The starting design is an antibody Fv that sits across two helices and a strand of its target, a RelE/ParE family toxin from a type II toxin-antitoxin system of Phenylobacterium. All structures and outcomes here are computed predictions, not measurements.

Target: MSWEVRRTRRAEADLVDIWIYIAADSPAAAERVILKLEAAEGRLAEFPEMAPLREDLLPGVRAWAVGDYLIFYRVEPDAVEILRILHGARDLDDLIGG

Starting design: VH: EVQLLESGGGLVQPGGSLRLSCAASGFDFSEHPMAWVRQAPGKGLEWVSRIAMLMPVAHYADSVKGRFTISRDNSKNTLYLQMNSLRAEDTAVYYCAGSRGPSGDDRYFTVNGPFEHWGQGTLVTVSS VL: DIQMTQSPSSLSASVGDRVTITCRASQSISKSLAWYQQKPGKAPKLLIYKASTLQTGVPSRFSGSGSGTEFSLTISGLQPDDFATYYCQQYYNLPFTFGQGTKVEIK

Here is the predicted structure of the unmutated complex.
Amino acid sequence: MSWEVRRTRRAEADLVDIWIYIAADSPAAAERVILKLEAAEGRLAEFPEMAPLREDLLPGVRAWAVGDYLIFYRVEPDAVEILRILHGARDLDDLIGG
Amino acid sequence: EVQLLESGGGLVQPGGSLRLSCAASGFDFSEHPMAWVRQAPGKGLEWVSRIAMLMPVAHYADSVKGRFTISRDNSKNTLYLQMNSLRAEDTAVYYCAGSRGPSGDDRYFTVNGPFEHWGQGTLVTVSS
Amino acid sequence: DIQMTQSPSSLSASVGDRVTITCRASQSISKSLAWYQQKPGKAPKLLIYKASTLQTGVPSRFSGSGSGTEFSLTISGLQPDDFATYYCQQYYNLPFTFGQGTKVEIK
């Protein structure tokens, strides 16, 4: 069974926003955070159902914590689809508005 | 028609520097991770580096880390490789490559994909 | 790092033959495997990705199979244009790595 990682355009924009926010203080720290999130996406592709369902937030969506960030994703037949990547303390409202 | 056209190769002494360029056309450059792949004469393919689409986040093979820097300018549809502290073992044809995303779905990008687009290569020779 | 080992290193075959090239990964890469064709003096060309999905424009005589650690490329009814070197490549994890290549020569 093949599990590729796909990001929505909104999730890609989330990562860019995360990089911009952190890089204002430290481009090196921003890179480390992005690399950590990328590694987590890879782990989710390896173990697609390891994160719990969060149907209290969105139907069929799973959430995985990485430091201060949450990766919101859905399992598809041949892919893990990354829907959003949000900072848990400052960005939670964007999940609903998206 | 997709085209990737490398330039900047040549003969250089050990310890020297070169900057490679890759001009892209025929596709939406800003929506593809880009990479450099090299091939030493008579040898196989070796991945060198990859850069993200919209962030200056890059990854490097251990053999070049600290010496090579990948960059891109999406406004010019151009990929670059700055090569410093060159060694004899860096002698190779250097290919510009573009990664593939899932076809038929504009809403998603594939994070890791195969290299769908390749340039013709540019030869770098590092010799005293 | 994930090591990719191709077998055989070379083979000789005639037009019309069926040939199979194998590729083994040192750890599971699921189906994140591509096959490339390269002719002397030319850039590689993507043939197959996701282990078995044929790239647009590639003839149907090429097929791929496998998952996990063992993969194969099969050419059914070898044509003169198919004499080349073939590489497998994993894109599961960085660093992306290639097999050492399999040269397919005319018998």

Binder residues are marked HC (heavy chain) or LC (light chain), and unmarked residues are the target's. Numbering is sequential along each chain.

CDR-H2 covers a hydrophobic patch on the helices, formed by Leu15, Val16, Trp19, Ile34 and Leu35. CDR-H3 follows the strand, with backbone hydrogen bonds from HC Phe109 to Arg7 and from HC Val111 to Val5. HC Glu31 forms a salt bridge with Arg9.

Round 1 makes HC M55V, where the methionine rests against Leu15, Val16, Trp19 and Ile34. The prediction is that this strengthens binding. Valine keeps all those contacts but Ile34, and HC Val57 now reaches Trp19, so a compact side chain may let the loop settle better. This design becomes the parent, the base for further mutations.

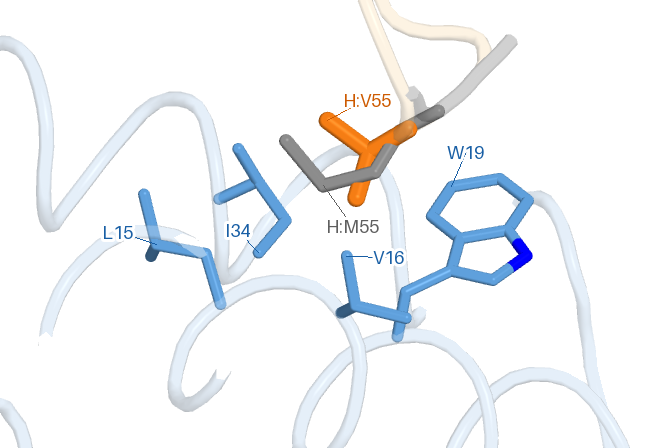
HC M55V, with the old side chain in gray, the new one in orange, and target Leu15, Val16, Trp19 and Ile34 in blue. Each close-up shows one of several predicted models, with close polar atoms joined by dashes; only those that persist from model to model count as bonds in the text.

Round 2 combines HC L54F, HC P102R and LC K31T. The leucine touches Val16, the proline grazes Arg9, and the lysine has no steady partner. Together, the changes increase predicted affinity, and all three carry forward. HC Phe54 covers Val16 and takes over the Glu12 contact from HC Met53. HC Arg102 lies near the like-charged Arg9 and LC Thr31 makes no lasting contact, so the ring is a plausible contributor, though this round cannot separate them.

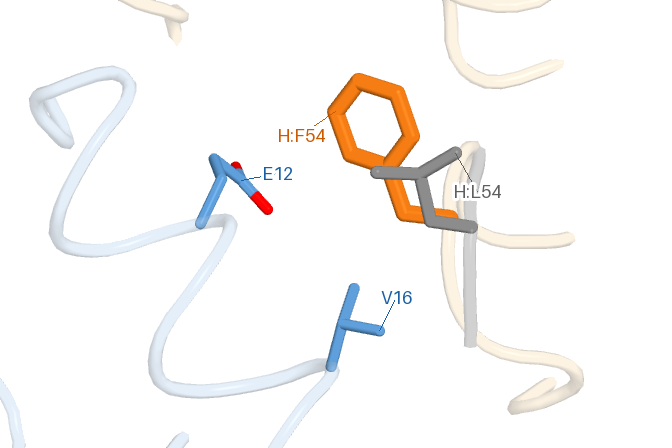
HC L54F beside target Glu12 and Val16.

Round 3 pairs HC F54L, at the ring covering Glu12 and Val16, with LC T31K, at a threonine clear of the target. The modelled interface is worse than the parent's. The leucine holds only Val16 and the lysine finds no partner. HC Met53 regains Glu12 and HC Val55 picks up Leu15, apparently without compensating.

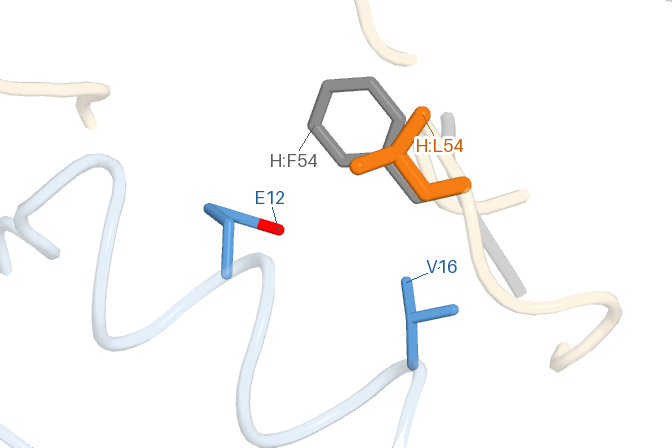
HC F54L with target Glu12 and Val16.

Round 4 couples HC F54L with HC V55I, whose valine now lies on Val16 and Trp19. Built into the parent, the pair is predicted to loosen binding. Isoleucine adds Ile34, while leucine gives up Glu12 to HC Met53. Extra bulk next door seems not to replace the ring.

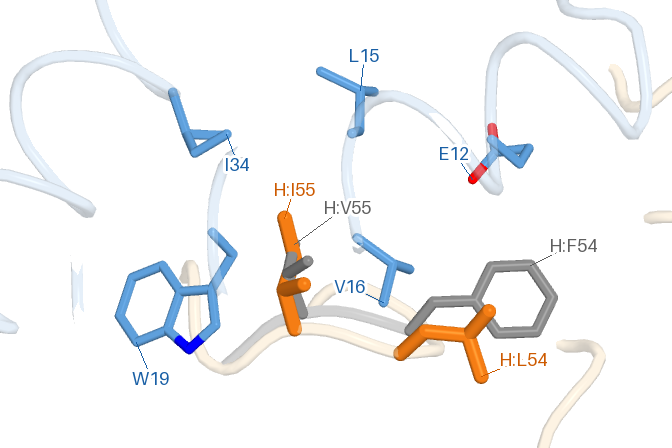
HC V55I and HC F54L among target Glu12, Leu15, Val16, Trp19 and Ile34.

Round 5 makes HC F109E and LC Y92L. The phenylalanine's side chain lies against Arg9 and Glu12, and the tyrosine hydrogen-bonds to Ser2. The pair makes the design bind far worse in the prediction. The backbone bond to Arg7 survives, but the new carboxylate sits beside Glu12, where repulsion is likely. HC Arg102 gains a salt bridge to Glu12, while HC Glu31 loses its bridge to Arg9 and LC Leu92 cannot keep the Ser2 bond.

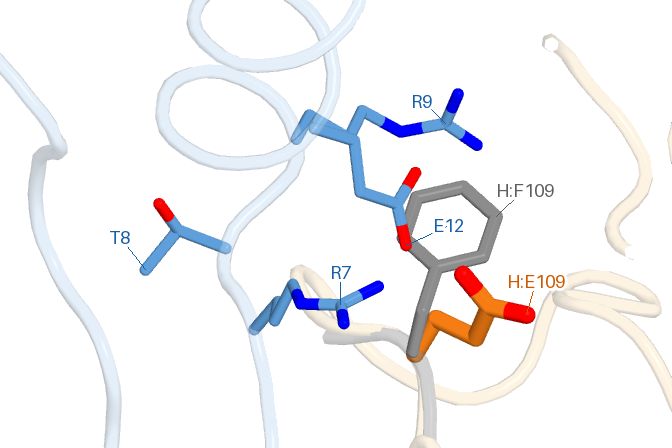
HC F109E with target Arg7, Thr8, Arg9 and Glu12.

Round 6 replaces two tyrosines through HC Y108D and LC Y92K, the first resting on Arg6 and the second on Ser2. The expectation is that this weakens binding. The aspartate touches Arg6, Arg7 and Glu81, the lysine only brushes Trp3, and HC Asp106 loses its salt bridge to Arg9. Placing an acid beside Glu81 may be part of the cost.

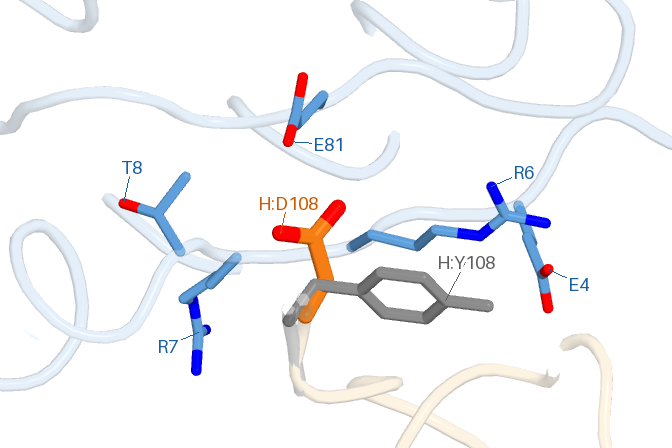
HC Y108D with target Glu4, Arg6, Arg7, Thr8 and Glu81.

Round 7 tries LC T31K alone, where the threonine has no stable contact. The change leaves predicted affinity about the same, and the parent stays. Lysine also fails to engage, which points to HC F54L as the cause in round 3.

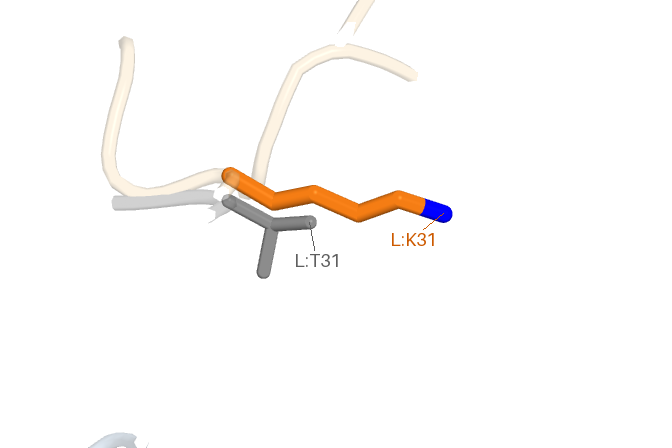
LC T31K, with no target residue near enough to draw.

Round 8 makes LC S28K, at another CDR-L1 residue without a steady partner. The computed interface is roughly equal to the parent's, and the mutation is not kept. The lysine stays free, and LC Tyr92 loses its hydrogen bond to Ser2, suggesting that this bond matters little.

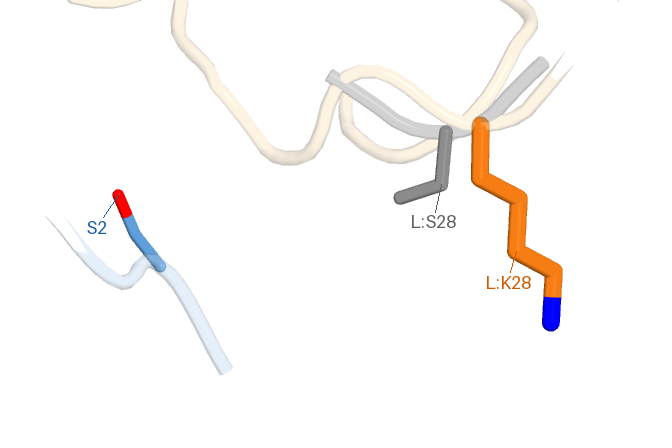
LC S28K with target Ser2.

Round 9 makes HC F54L by itself, removing the ring from Glu12 and Val16. Introduced into the parent, it loosens modelled binding. Leucine again reaches only Val16, leaving Glu12 to HC Met53. This isolates the benefit of phenylalanine, probably its broader coverage of the helix.

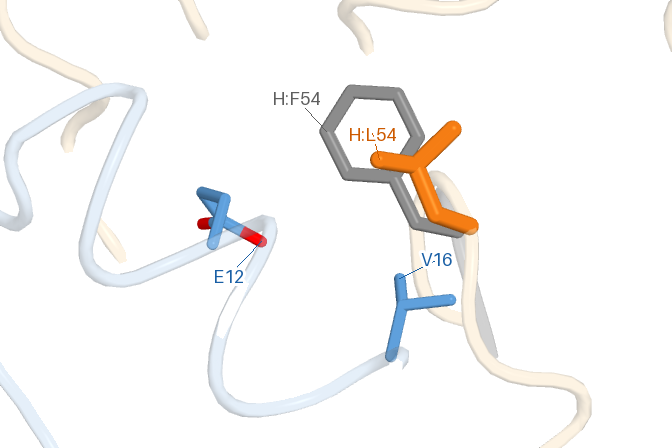
HC F54L next to target Glu12 and Val16.

Round 10 changes three aromatics: HC F54Y over Glu12 and Val16, HC Y108H on Arg6, and HC F109K against Arg9 and Glu12. These are predicted to make the design bind far worse. No reliable pose emerges, so contacts cannot explain the loss or assign it to one mutation.

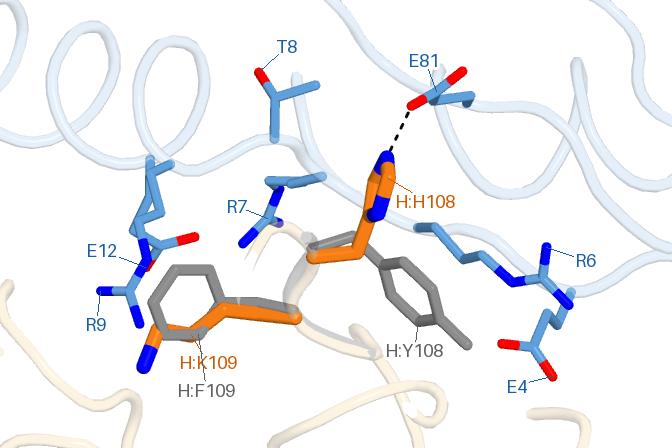
HC F109K and HC Y108H with target Glu4, Arg6, Arg7, Thr8, Arg9, Glu12 and Glu81.

Round 11 makes HC V57I, where the valine nestles among target Trp19, Glu31, Ile34 and Leu35. Binding is expected to stay essentially unchanged, and the parent stands. Isoleucine keeps all but Leu35, so the site seems to tolerate an extra methyl group without rewarding it.

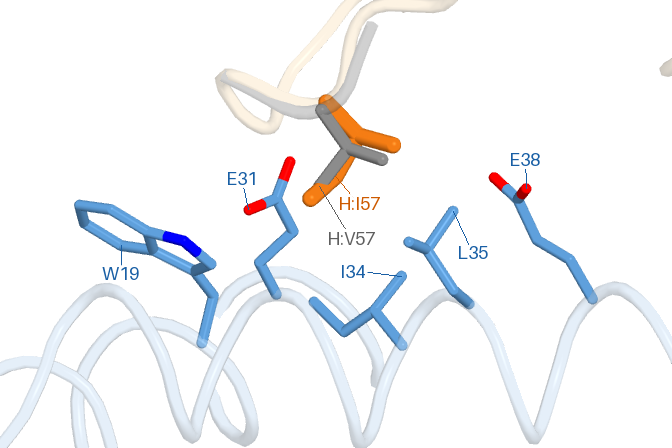
HC V57I among target Trp19, Glu31, Ile34, Leu35 and Glu38.

Round 12 joins HC P56R, at the proline on Trp19, with HC Y108F, at the tyrosine on Arg6. The changes sharply decrease predicted affinity. Arginine scarcely reaches Trp19, and the salt bridge from HC Asp106 to Arg9 goes, although the phenylalanine adds Arg7, Thr8 and Glu81. Losing proline's rigidity and its fit against the indole is a plausible cause, but neither mutation is tested alone.

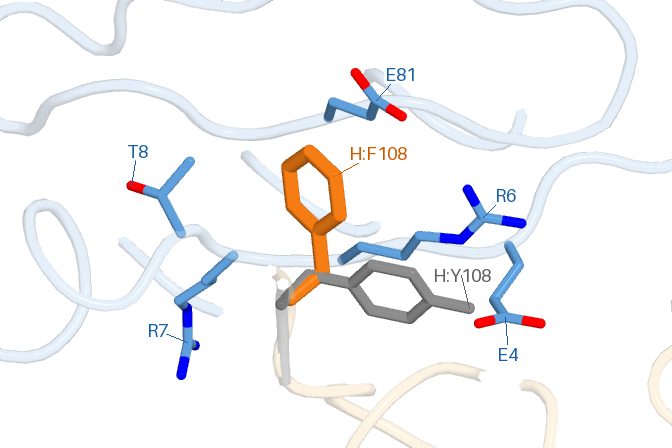
HC Y108F with target Glu4, Arg6, Arg7, Thr8 and Glu81.

Round 13 makes HC E31Y and HC H59M. The glutamate pairs with Arg9, while the histidine touches Leu35 and hydrogen-bonds to Glu38. The modelled interface is far worse than the parent's. Tyrosine merely skims Arg9, which also loses HC Asp106. Methionine keeps only Leu35, though HC Arg50 picks up Glu38. The lost polar pairings probably outweigh that new bridge.

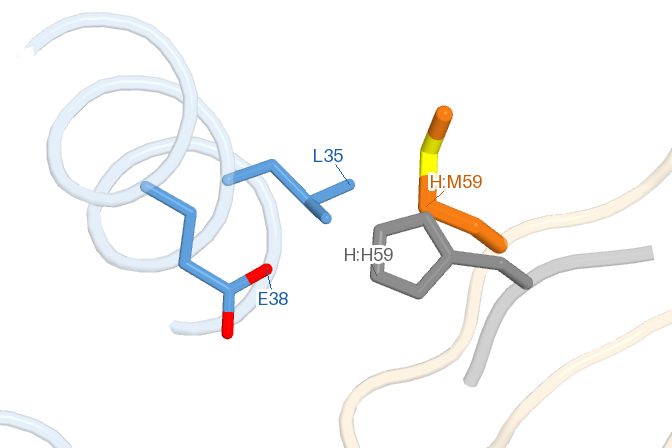
HC H59M beside target Leu35 and Glu38.

Round 14 makes HC V57F, again at the valine among target Trp19, Glu31, Ile34 and Leu35. Placed in the parent, it is predicted to loosen binding greatly. The ring trades target Glu31 and Leu35 for Leu15 and Val16, while HC Phe54 loses Glu12 and HC His59 loses Leu35. It appears too large to fit without disturbing its neighbours.

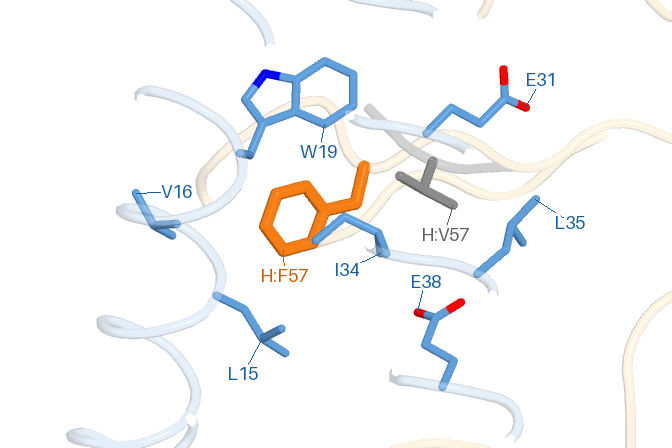
HC V57F with target Leu15, Val16, Trp19, Glu31, Ile34, Leu35 and Glu38.

Round 15 combines LC T31K and LC L94Y, at two residues with no consistent target contact. The pair makes the design bind better in the prediction, giving a new parent. LC Lys31 and LC Ser30 now lie against Trp3, LC Tyr94 grazes Glu38, and HC Met53 regains Glu12, while LC Tyr92 leaves Ser2. Since LC T31K alone is neutral, the gain seems to need the tyrosine, alone or with the lysine, perhaps through a shift in how the light chain sits.

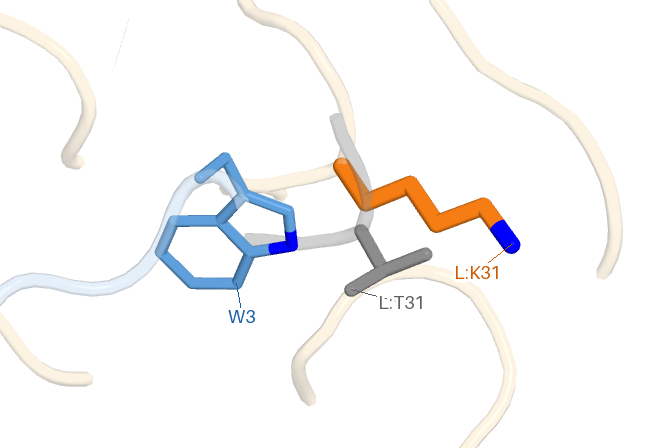
LC T31K with target Trp3.

Round 16 makes LC K31R, at the lysine now on Trp3. The prediction is that binding stays about the same, so the lysine remains. Neither the arginine nor LC Ser30 holds Trp3, which suggests those contacts do not by themselves explain the previous gain.

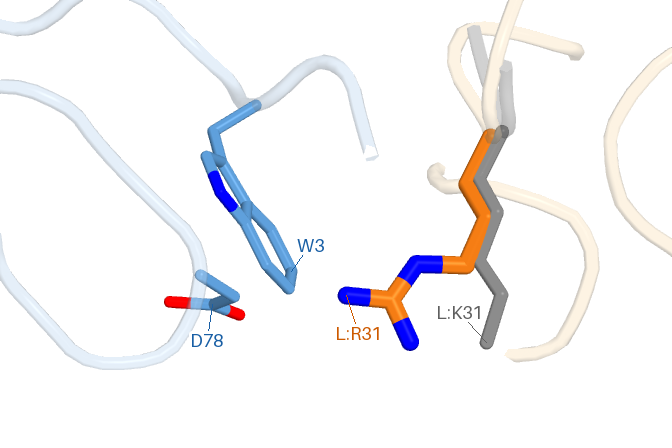
LC K31R with target Trp3 and Asp78.

The best design comes from round 15 and is predicted to bind far better than the start, with a confidently modelled interface. It carries HC L54F, HC M55V, HC P102R and LC L94Y, with LC Lys31 restored.

Final design: VH: EVQLLESGGGLVQPGGSLRLSCAASGFDFSEHPMAWVRQAPGKGLEWVSRIAMFVPVAHYADSVKGRFTISRDNSKNTLYLQMNSLRAEDTAVYYCAGSRGRSGDDRYFTVNGPFEHWGQGTLVTVSS VL: DIQMTQSPSSLSASVGDRVTITCRASQSISKSLAWYQQKPGKAPKLLIYKASTLQTGVPSRFSGSGSGTEFSLTISGLQPDDFATYYCQQYYNYPFTFGQGTKVEIK

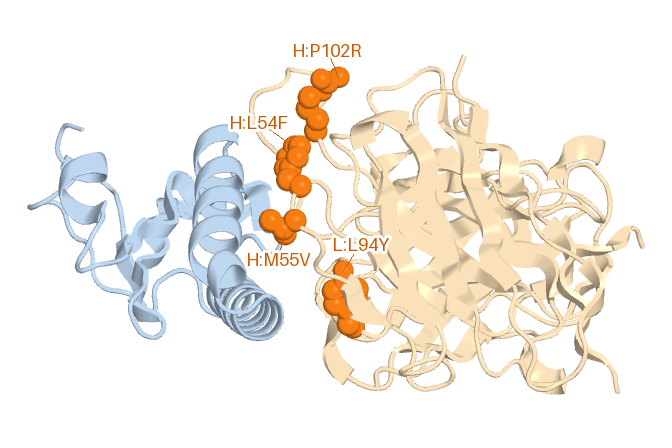
The final complex, with the target pale blue, the binder pale orange, and side chains that differ from the start as orange spheres.

On the target's helices, the predictions favor closely sized hydrophobic side chains in CDR-H2: an aromatic HC Phe54 against Glu12, a compact HC Val55 on Val16 and Trp19, and valine or isoleucine at HC position 57. Single mutations support each of these choices.

Along the strand, they favor keeping the backbone pairing of HC Phe109 and HC Val111, with aromatics at HC positions 108 and 109. They also favor keeping the acids HC Glu31 and HC Asp106 around Arg9, HC Pro56 on Trp19, and HC His59 bonded to Glu38, though all this rests on contacts and combined mutations. In the light chain, LC Tyr94 is favored alongside lysine or arginine at LC position 31.

The changes to avoid are a bulky ring at HC position 57, a return to leucine at HC position 54 and, less certainly, acids beside Glu12 or Glu81 and anything that strips Arg9 of its salt bridges.